# Substitutions in a nanobody against an archaeal PadR domain

The target was a PadR-type transcription regulator N-terminal domain-containing protein from unclassified Candidatus Heimdallarchaeota: MSIDSLLPKWTTEFKKGYSKPLILFALAKVEKSYAYLLTKKILELTKGEISIAGSNIYPMLAKLEEDNLIASQLDESDRKFYLLTQKGKEFLGKLEIEIQKFNSSMHEIINPNQSHGDM

The starting nanobody (VHH) was: QVQLQESGGGLVQAGGSLRLSCTVSGRTFSLTNVGWFRQAAGKGREFVAAMNTVIDKTYHTDSVKGRFTISKDSAKNTMYLQMNSLKPEDTAVYYCAHTRRSKNLDSPERYDNWGQGTQVTVSS

Predicted complex (target, then binder):
């Protein structure tokens, strides 16, 4: 298998880990949303890097609701919308810290610090 | 799938207080809306109070504003109706009910699951 064939498979795989966090971040920015608008917002926020298919977002929403990180309610027309719970807001704040720690570690692996004494 | 159980009813003198509890079992209580309704003998179910438990917004019918307070304890999956300054006209069977709907919470037809009811009797 060529590099051009391997690279998309590997990048697709590691991006999947961000799908649920991105749902939470999107809901934090918009307060409440229908599922189809969340897929659009995530694509916008990631500048096209992460696209969640409509068929894939519903199992993710179901799991997040099962964990009480989000809730669904019905609007005036009985259309389902989603919003963060209080637990979800608190969880997202802690998750941000964990993501930042991981990103710092990955940055140091990719770009080892070689600078000393320049300051 | 969602089950509700009321408790805390009883006999009380006018001007007294009672606290009703509604314990909700099932996986959706803390994510949904709960309402309290009452039914006096020979009458339909009347809206008393409701809470959108996700945003902590509360609603009360005019006749109970300032006297009744709805609250929640999410750790115990329990809703409360604190009833102060009770009057004989508050005598009824009190029901708690559950809905995923966010609008028209004063309408009993919008609710999906109901408790068995608890009797409140206010003597003069």

The site centred on the target strand carrying A71, S72, Q73 and L74, along with nearby F81, L83 and the acidic E65 and D78. Binder CDR1 and CDR2 met A71, Q73 and L83, while CDR3 paired its backbone with L74 and formed salt bridges to E65 and D78. Numbering runs sequentially along each chain, not by an antibody scheme.

All structures and effects came from computation, and none was measured by experiment. Each design was made from, and compared with, the best one so far, called the reference.

## S30G+L31I+R101Q+S102K

For this binder, S30G+L31I+R101Q+S102K was predicted to hinder binding severely. In the reference, CDR1 S30 grazed target N68 and L31 rested on A71. In CDR3, R101 formed a salt bridge with target D78, and S102 hydrogen-bonded to the L74 backbone. Glutamine cannot keep that charge pairing, but the variant had no reliable pose, and no single substitution could be blamed.

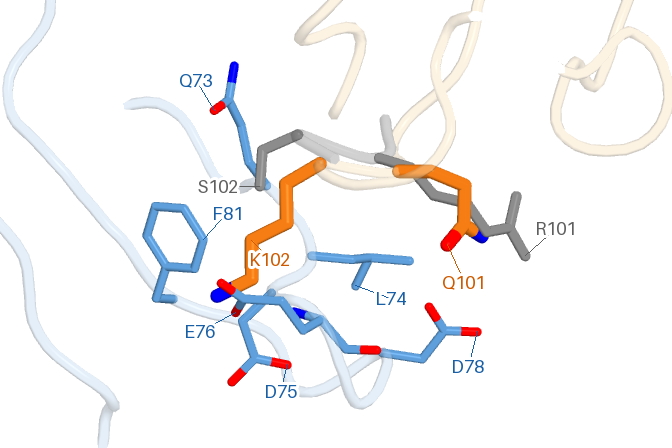
S102K and R101Q, overlaid on the reference pose near target L74, D78 and F81, with old side chains gray, new ones orange and target residues blue. Only one of the repeated predictions is pictured each time, with dashes for its possible hydrogen bonds; only those that persist from model to model count as bonds in the text.

## R100M+R101H

Introducing R100M+R101H gave looser predicted binding. These CDR3 arginines had paired with target E65 and D78, and R100 also hydrogen-bonded to S72. Removing both charges beside an acidic surface was a plausible cause, though the new contacts could not be modelled with confidence.

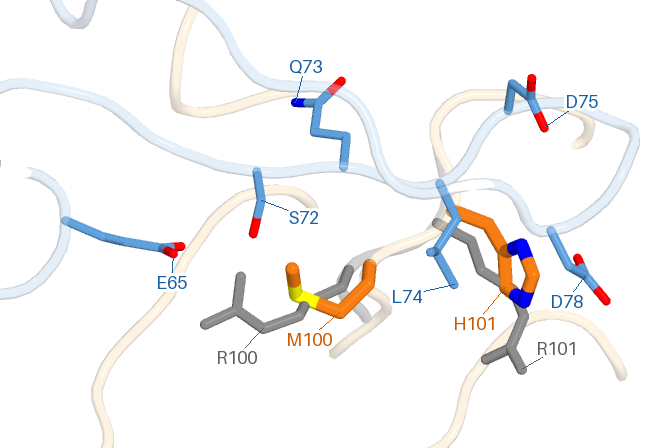
R100M and R101H near target E65, S72, L74 and D78.

## N33L

The N33L variant was predicted to bind the target better. CDR1 N33 had hydrogen-bonded to target Q73, whereas leucine only brushed it, so the contacts did not explain the gain. Leucine may have helped support the binder's own loops. N33L was carried forward into the reference.

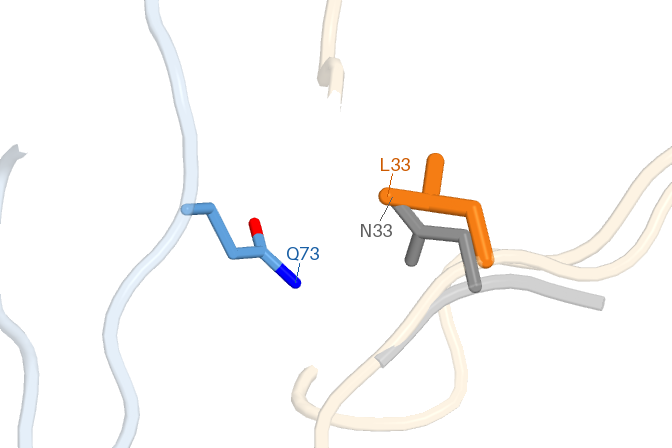
N33L beside target Q73.

## F29Y

The binder with F29Y was expected to bind about as avidly as the reference. CDR1 F29 had no consistent target contact, while tyrosine lay against target helix residues E65 and E66. Binder R100 gained contact with target L74, but binder L31 left A71, so the changes may have cancelled. F29Y was not kept.

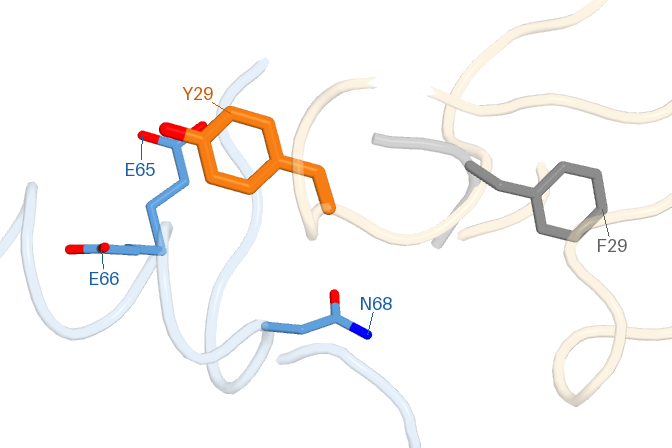
F29Y near target E65, E66 and N68, with the old binder overlaid on the new pose.

## V54I

With V54I, the binder ranked below the reference in predicted binding. CDR2 V54 sat on a hydrophobic patch formed by target A71 and L83. Isoleucine adds only one carbon and keeps the branched shape, yet no trustworthy pose emerged, leaving the drop in this background unexplained.

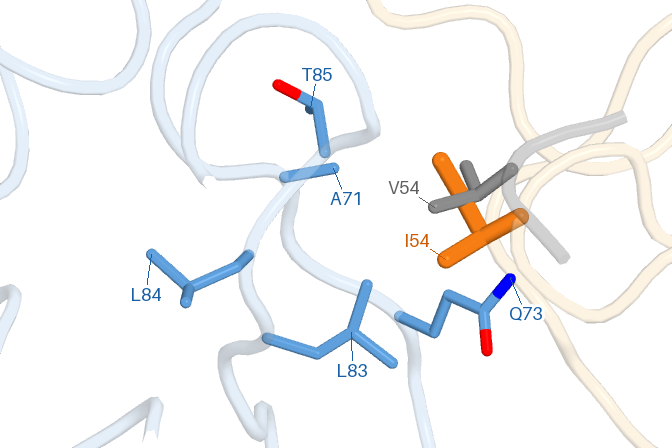
V54I near target A71, L83 and T85.

## T32N+S102H+N104G+R110Y

T32N+S102H+N104G+R110Y was predicted to hinder binding badly. CDR1 T32 had only skimmed target Q73, and CDR3 N104 had no regular partner. S102, however, bonded to the target L74 backbone, and CDR3 R110 formed a salt bridge with D78. Losing that charge or loosening the loop with glycine could have mattered, but the variant's placement was too uncertain to tell.

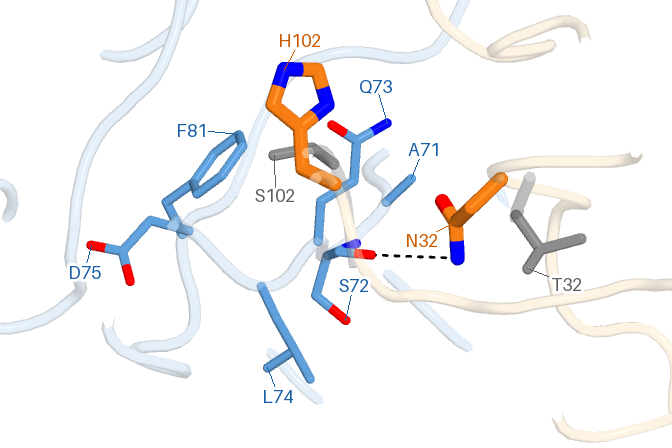
S102H and T32N near target S72, Q73, L74 and F81.

## V54L+R101S

Introducing V54L+R101S led to much looser modelled binding, with no dependable pose. Leucine changed the shape presented to target A71 and L83. Serine was too short to replace R101 against target L74 and had no charge for D78. Either change could have been responsible.

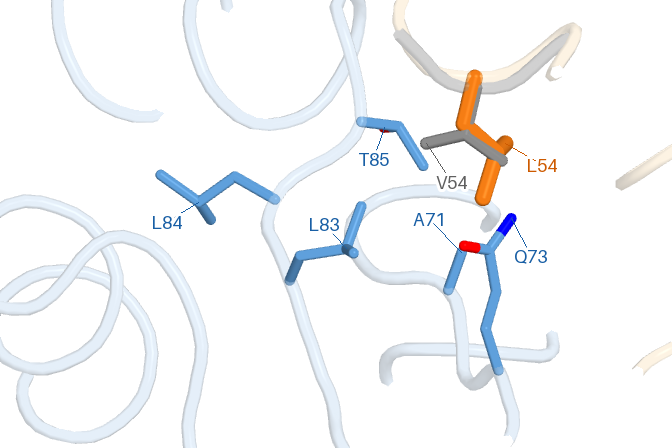
V54L, overlaid on the reference pose near target A71 and L83.

## S102I

The S102I variant was predicted to bind about equally well and was not kept. Isoleucine gave up serine's side-chain hydrogen bond to target L74 but preserved the backbone pairing and the F81 contact. It also touched Q73 and D75, while binder L31 lost A71. The serine hydroxyl therefore appeared replaceable.

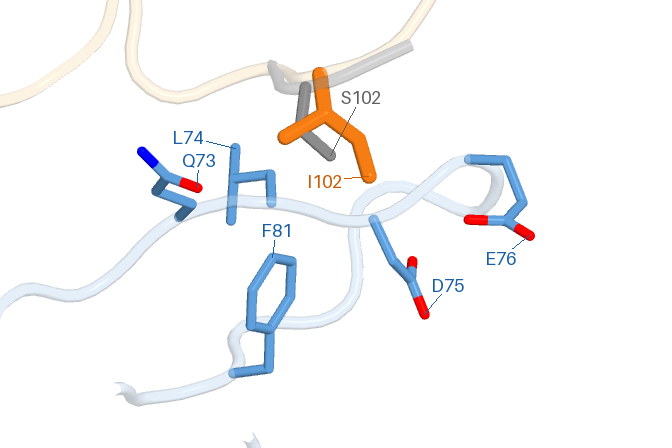
S102I near target Q73, L74, D75 and F81.

## F29Y+V54I

The binder with F29Y+V54I was predicted to bind as avidly as the reference, which stayed in place. Y29 again met target E65 and E66, adding a backbone hydrogen bond to N68, and binder L31 again left A71. I54 covered A71 and L83 as valine had. Since V54I alone had fared worse, its effect seemed to depend on the surrounding sequence.

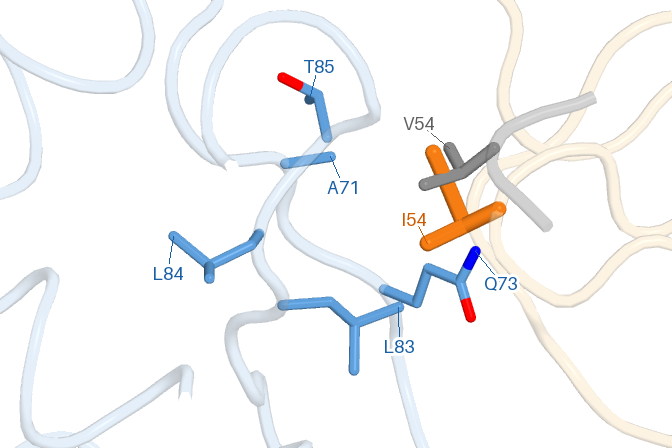
V54I near target A71, Q73 and L83.

## L31D+V54H

With L31D+V54H, the binder ranked far below the reference in computed binding. L31 and V54 had both covered target A71, with V54 also reaching L83. No convincing complex was found, plausibly because a charged aspartate and a bulky, polar histidine are costly to bury against nonpolar side chains.

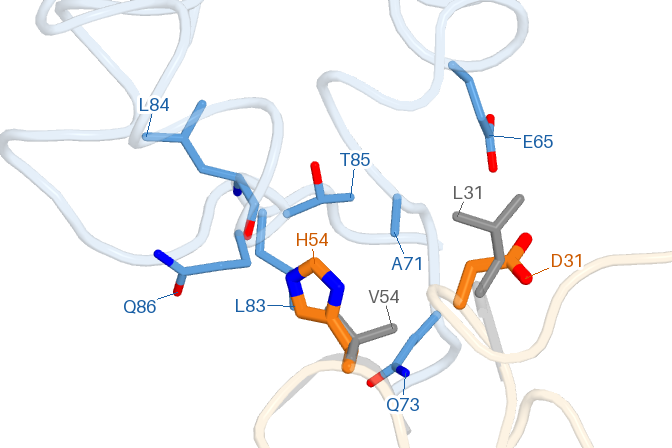
V54H and L31D, overlaid on the reference pose near target E65, A71 and L83.

## T32N+S102E

For this binder, T32N+S102E was predicted to help binding. Where T32 had barely reached target Q73, N32 lay against it and hydrogen-bonded to both Q73 and the S72 backbone. E102 lost the serine hydroxyl's bond but kept the L74 backbone pairing and F81 contact, and added a salt bridge to target K32. Binder L31 lost A71.

Both new side chains found complementary partners, so the credit could not be divided. Both entered the reference, alongside N33L.

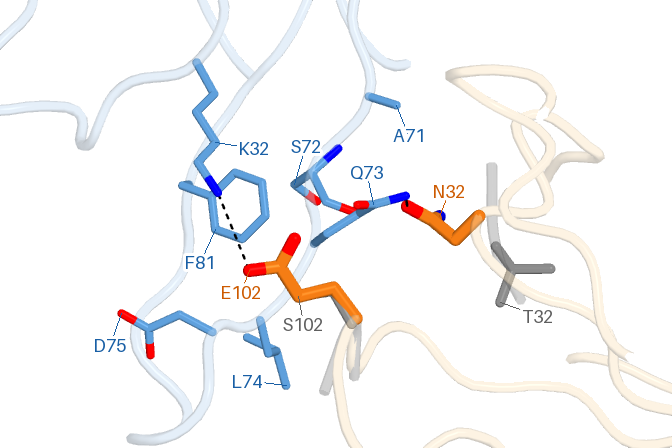
S102E and T32N near target K32, S72, Q73 and F81.

## S30N

Introducing S30N left computed binding steady. Like serine, asparagine made only glancing contact with target N68 and A71, so its longer amide gained no firm partner. Binder N32 lost some close contact with target Q73. The reference was unchanged.

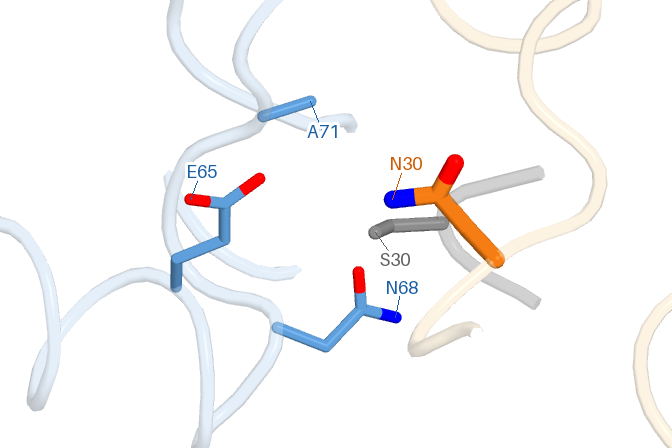
S30N near target N68 and A71.

## L33N+E102T

The L33N+E102T variant was predicted to bind worse. L33 had by now settled against target Q73, which N33 hardly reached. T102 added a hydrogen bond to the L74 backbone and contact with Q73, but lost F81 and the salt bridge to target K32. Binder V54 gained contact with Q73, while binder N32 lost its S72 bond and some Q73 contact. The new interactions apparently did not cover those losses.

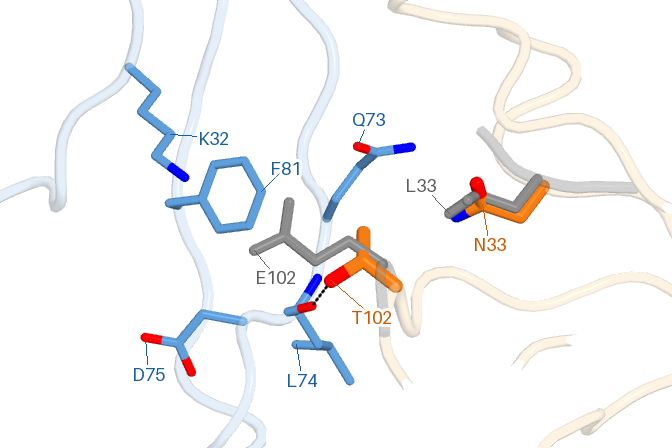
E102T and L33N near target K32, Q73, L74 and F81.

## T28I+S30N+V54I+R100F

The binder with T28I+S30N+V54I+R100F was expected to bind more avidly than the reference. CDR1 position 28 had no lasting target contact before or after. N30 now hydrogen-bonded to target N68, and I54 extended from A71 and L83 to T85. F100 gave up arginine's bonds to target E65 and S72, but kept the L74 backbone pairing and laid its ring against that leucine. Binder N32 lost some contact with Q73.

Broader hydrophobic coverage may have outweighed the lost salt bridge. Neither S30N nor V54I had helped alone, so the gain belonged to the set, and all four were carried forward.

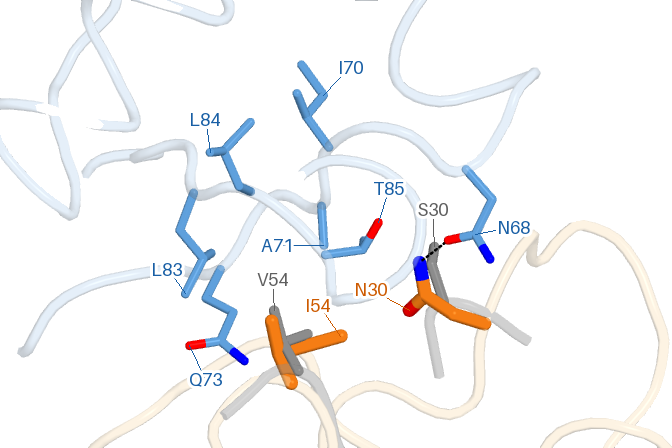
V54I and S30N near target N68, A71, L83 and T85.

## L33N+N52D+I54V+R110Y

With L33N+N52D+I54V+R110Y, the binder ranked far below the reference in predicted binding and could not be placed reliably. L33 and CDR2 N52 had both engaged target Q73, I54 had reached T85, and R110 had paired with D78. Adding an acid while removing an arginine may have suited this largely acidic site poorly.

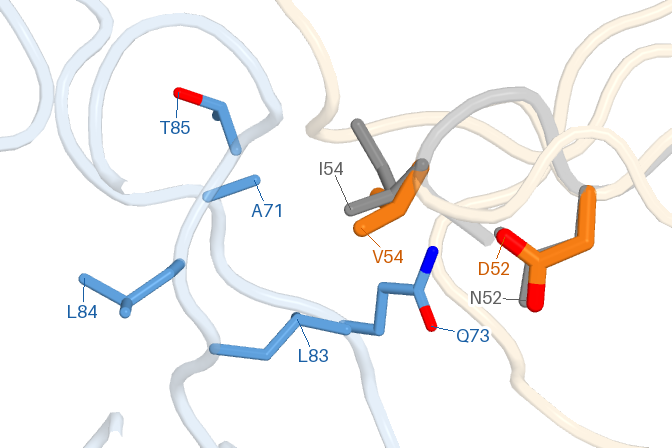
I54V and N52D, overlaid on the reference pose near target A71, Q73, L83 and T85.

## N30S+R101I

N30S+R101I was predicted to hinder binding strongly, and its pose was unresolved. Serine shortened the side chain that had bonded to target N68, and isoleucine could not replace R101's salt bridge to D78. Serine at 30 had been tolerated in earlier references, which made R101I the likelier cause.

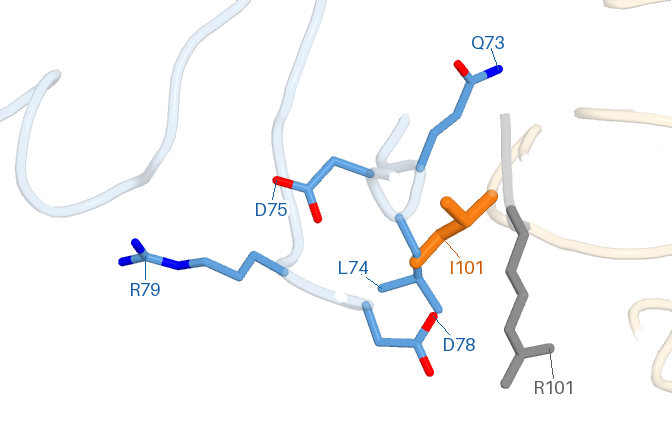
R101I, overlaid on the reference pose near target L74 and D78.

## F29K+N30L+N52T+F100N

Introducing F29K+N30L+N52T+F100N gave far looser predicted binding and no credible pose. In this reference, F29 rested against target E65 and E66, and F100 against L74. Both rings were removed, along with the amides that bonded to target N68 and Q73. Any attraction between the new lysine and the glutamates apparently fell short of compensating.

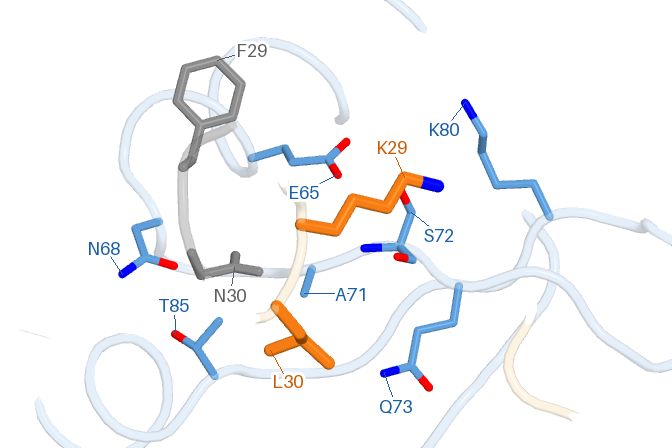
N30L and F29K, overlaid on the reference pose near target E65, N68 and A71.

## F29L+N30D+L33I+R101K

The F29L+N30D+L33I+R101K variant was expected to bind much worse. These seemingly conservative swaps altered the side chains facing target E65 and E66, N68, Q73 and D78, respectively. Aspartate brought negative charge near the acidic helix, and lysine lacks arginine's broad hydrogen-bonding group. With no well-defined pose, these remained possible explanations only.

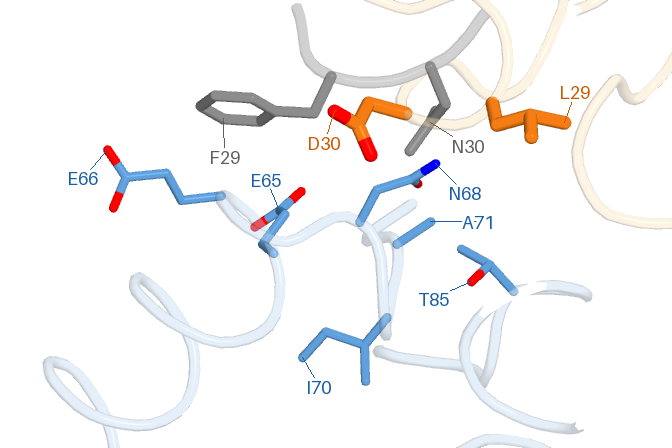
N30D and F29L, overlaid on the reference pose near target E65, E66 and N68.

## What this target wants from a binder

The best design carried T28I+S30N+T32N+N33L+V54I+R100F+S102E and had a confidently modelled interface, with far better predicted binding than the start: QVQLQESGGGLVQAGGSLRLSCTVSGRIFNLNLVGWFRQAAGKGREFVAAMNTIIDKTYHTDSVKGRFTISKDSAKNTMYLQMNSLKPEDTAVYYCAHTFREKNLDSPERYDNWGQGTQVTVSS

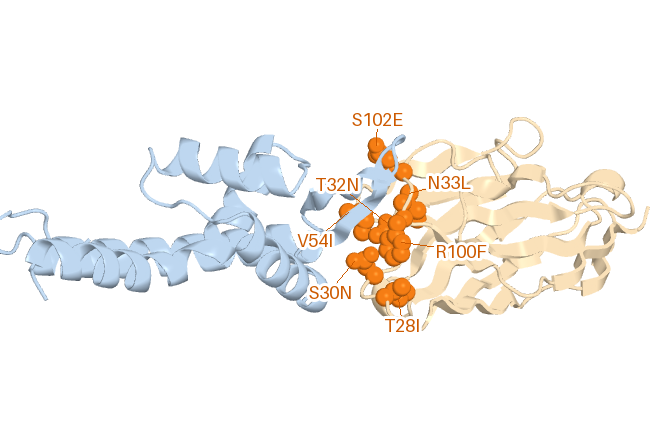
The final complex, with the target pale blue, the binder pale orange and side chains that differ from the start as orange spheres.

The predictions favored a CDR3 paired with the target L74 backbone through binder positions 100 and 102. The best combination had an aromatic at 100 against L74, glutamate at 102 for target K32, and arginines at 101 and 110 for D78. Binder K103 also touched target E76.

In CDR1 and CDR2, the predictions favored asparagines at 30, 32 and 52 to hydrogen-bond with target N68, S72 and Q73, leucine at 33, and an aromatic at 29 against E65 and E66. Position 54 suited a beta-branched hydrophobic residue over target A71 and L83, with valine or isoleucine preferred according to context. Only N33L improved the prediction on its own; the other gains came in combinations.

The predictions argued against polar or charged residues over the A71 and L83 patch, and against replacing binder R101 or R110. Every design that changed either arginine fared worse, although each also carried other substitutions.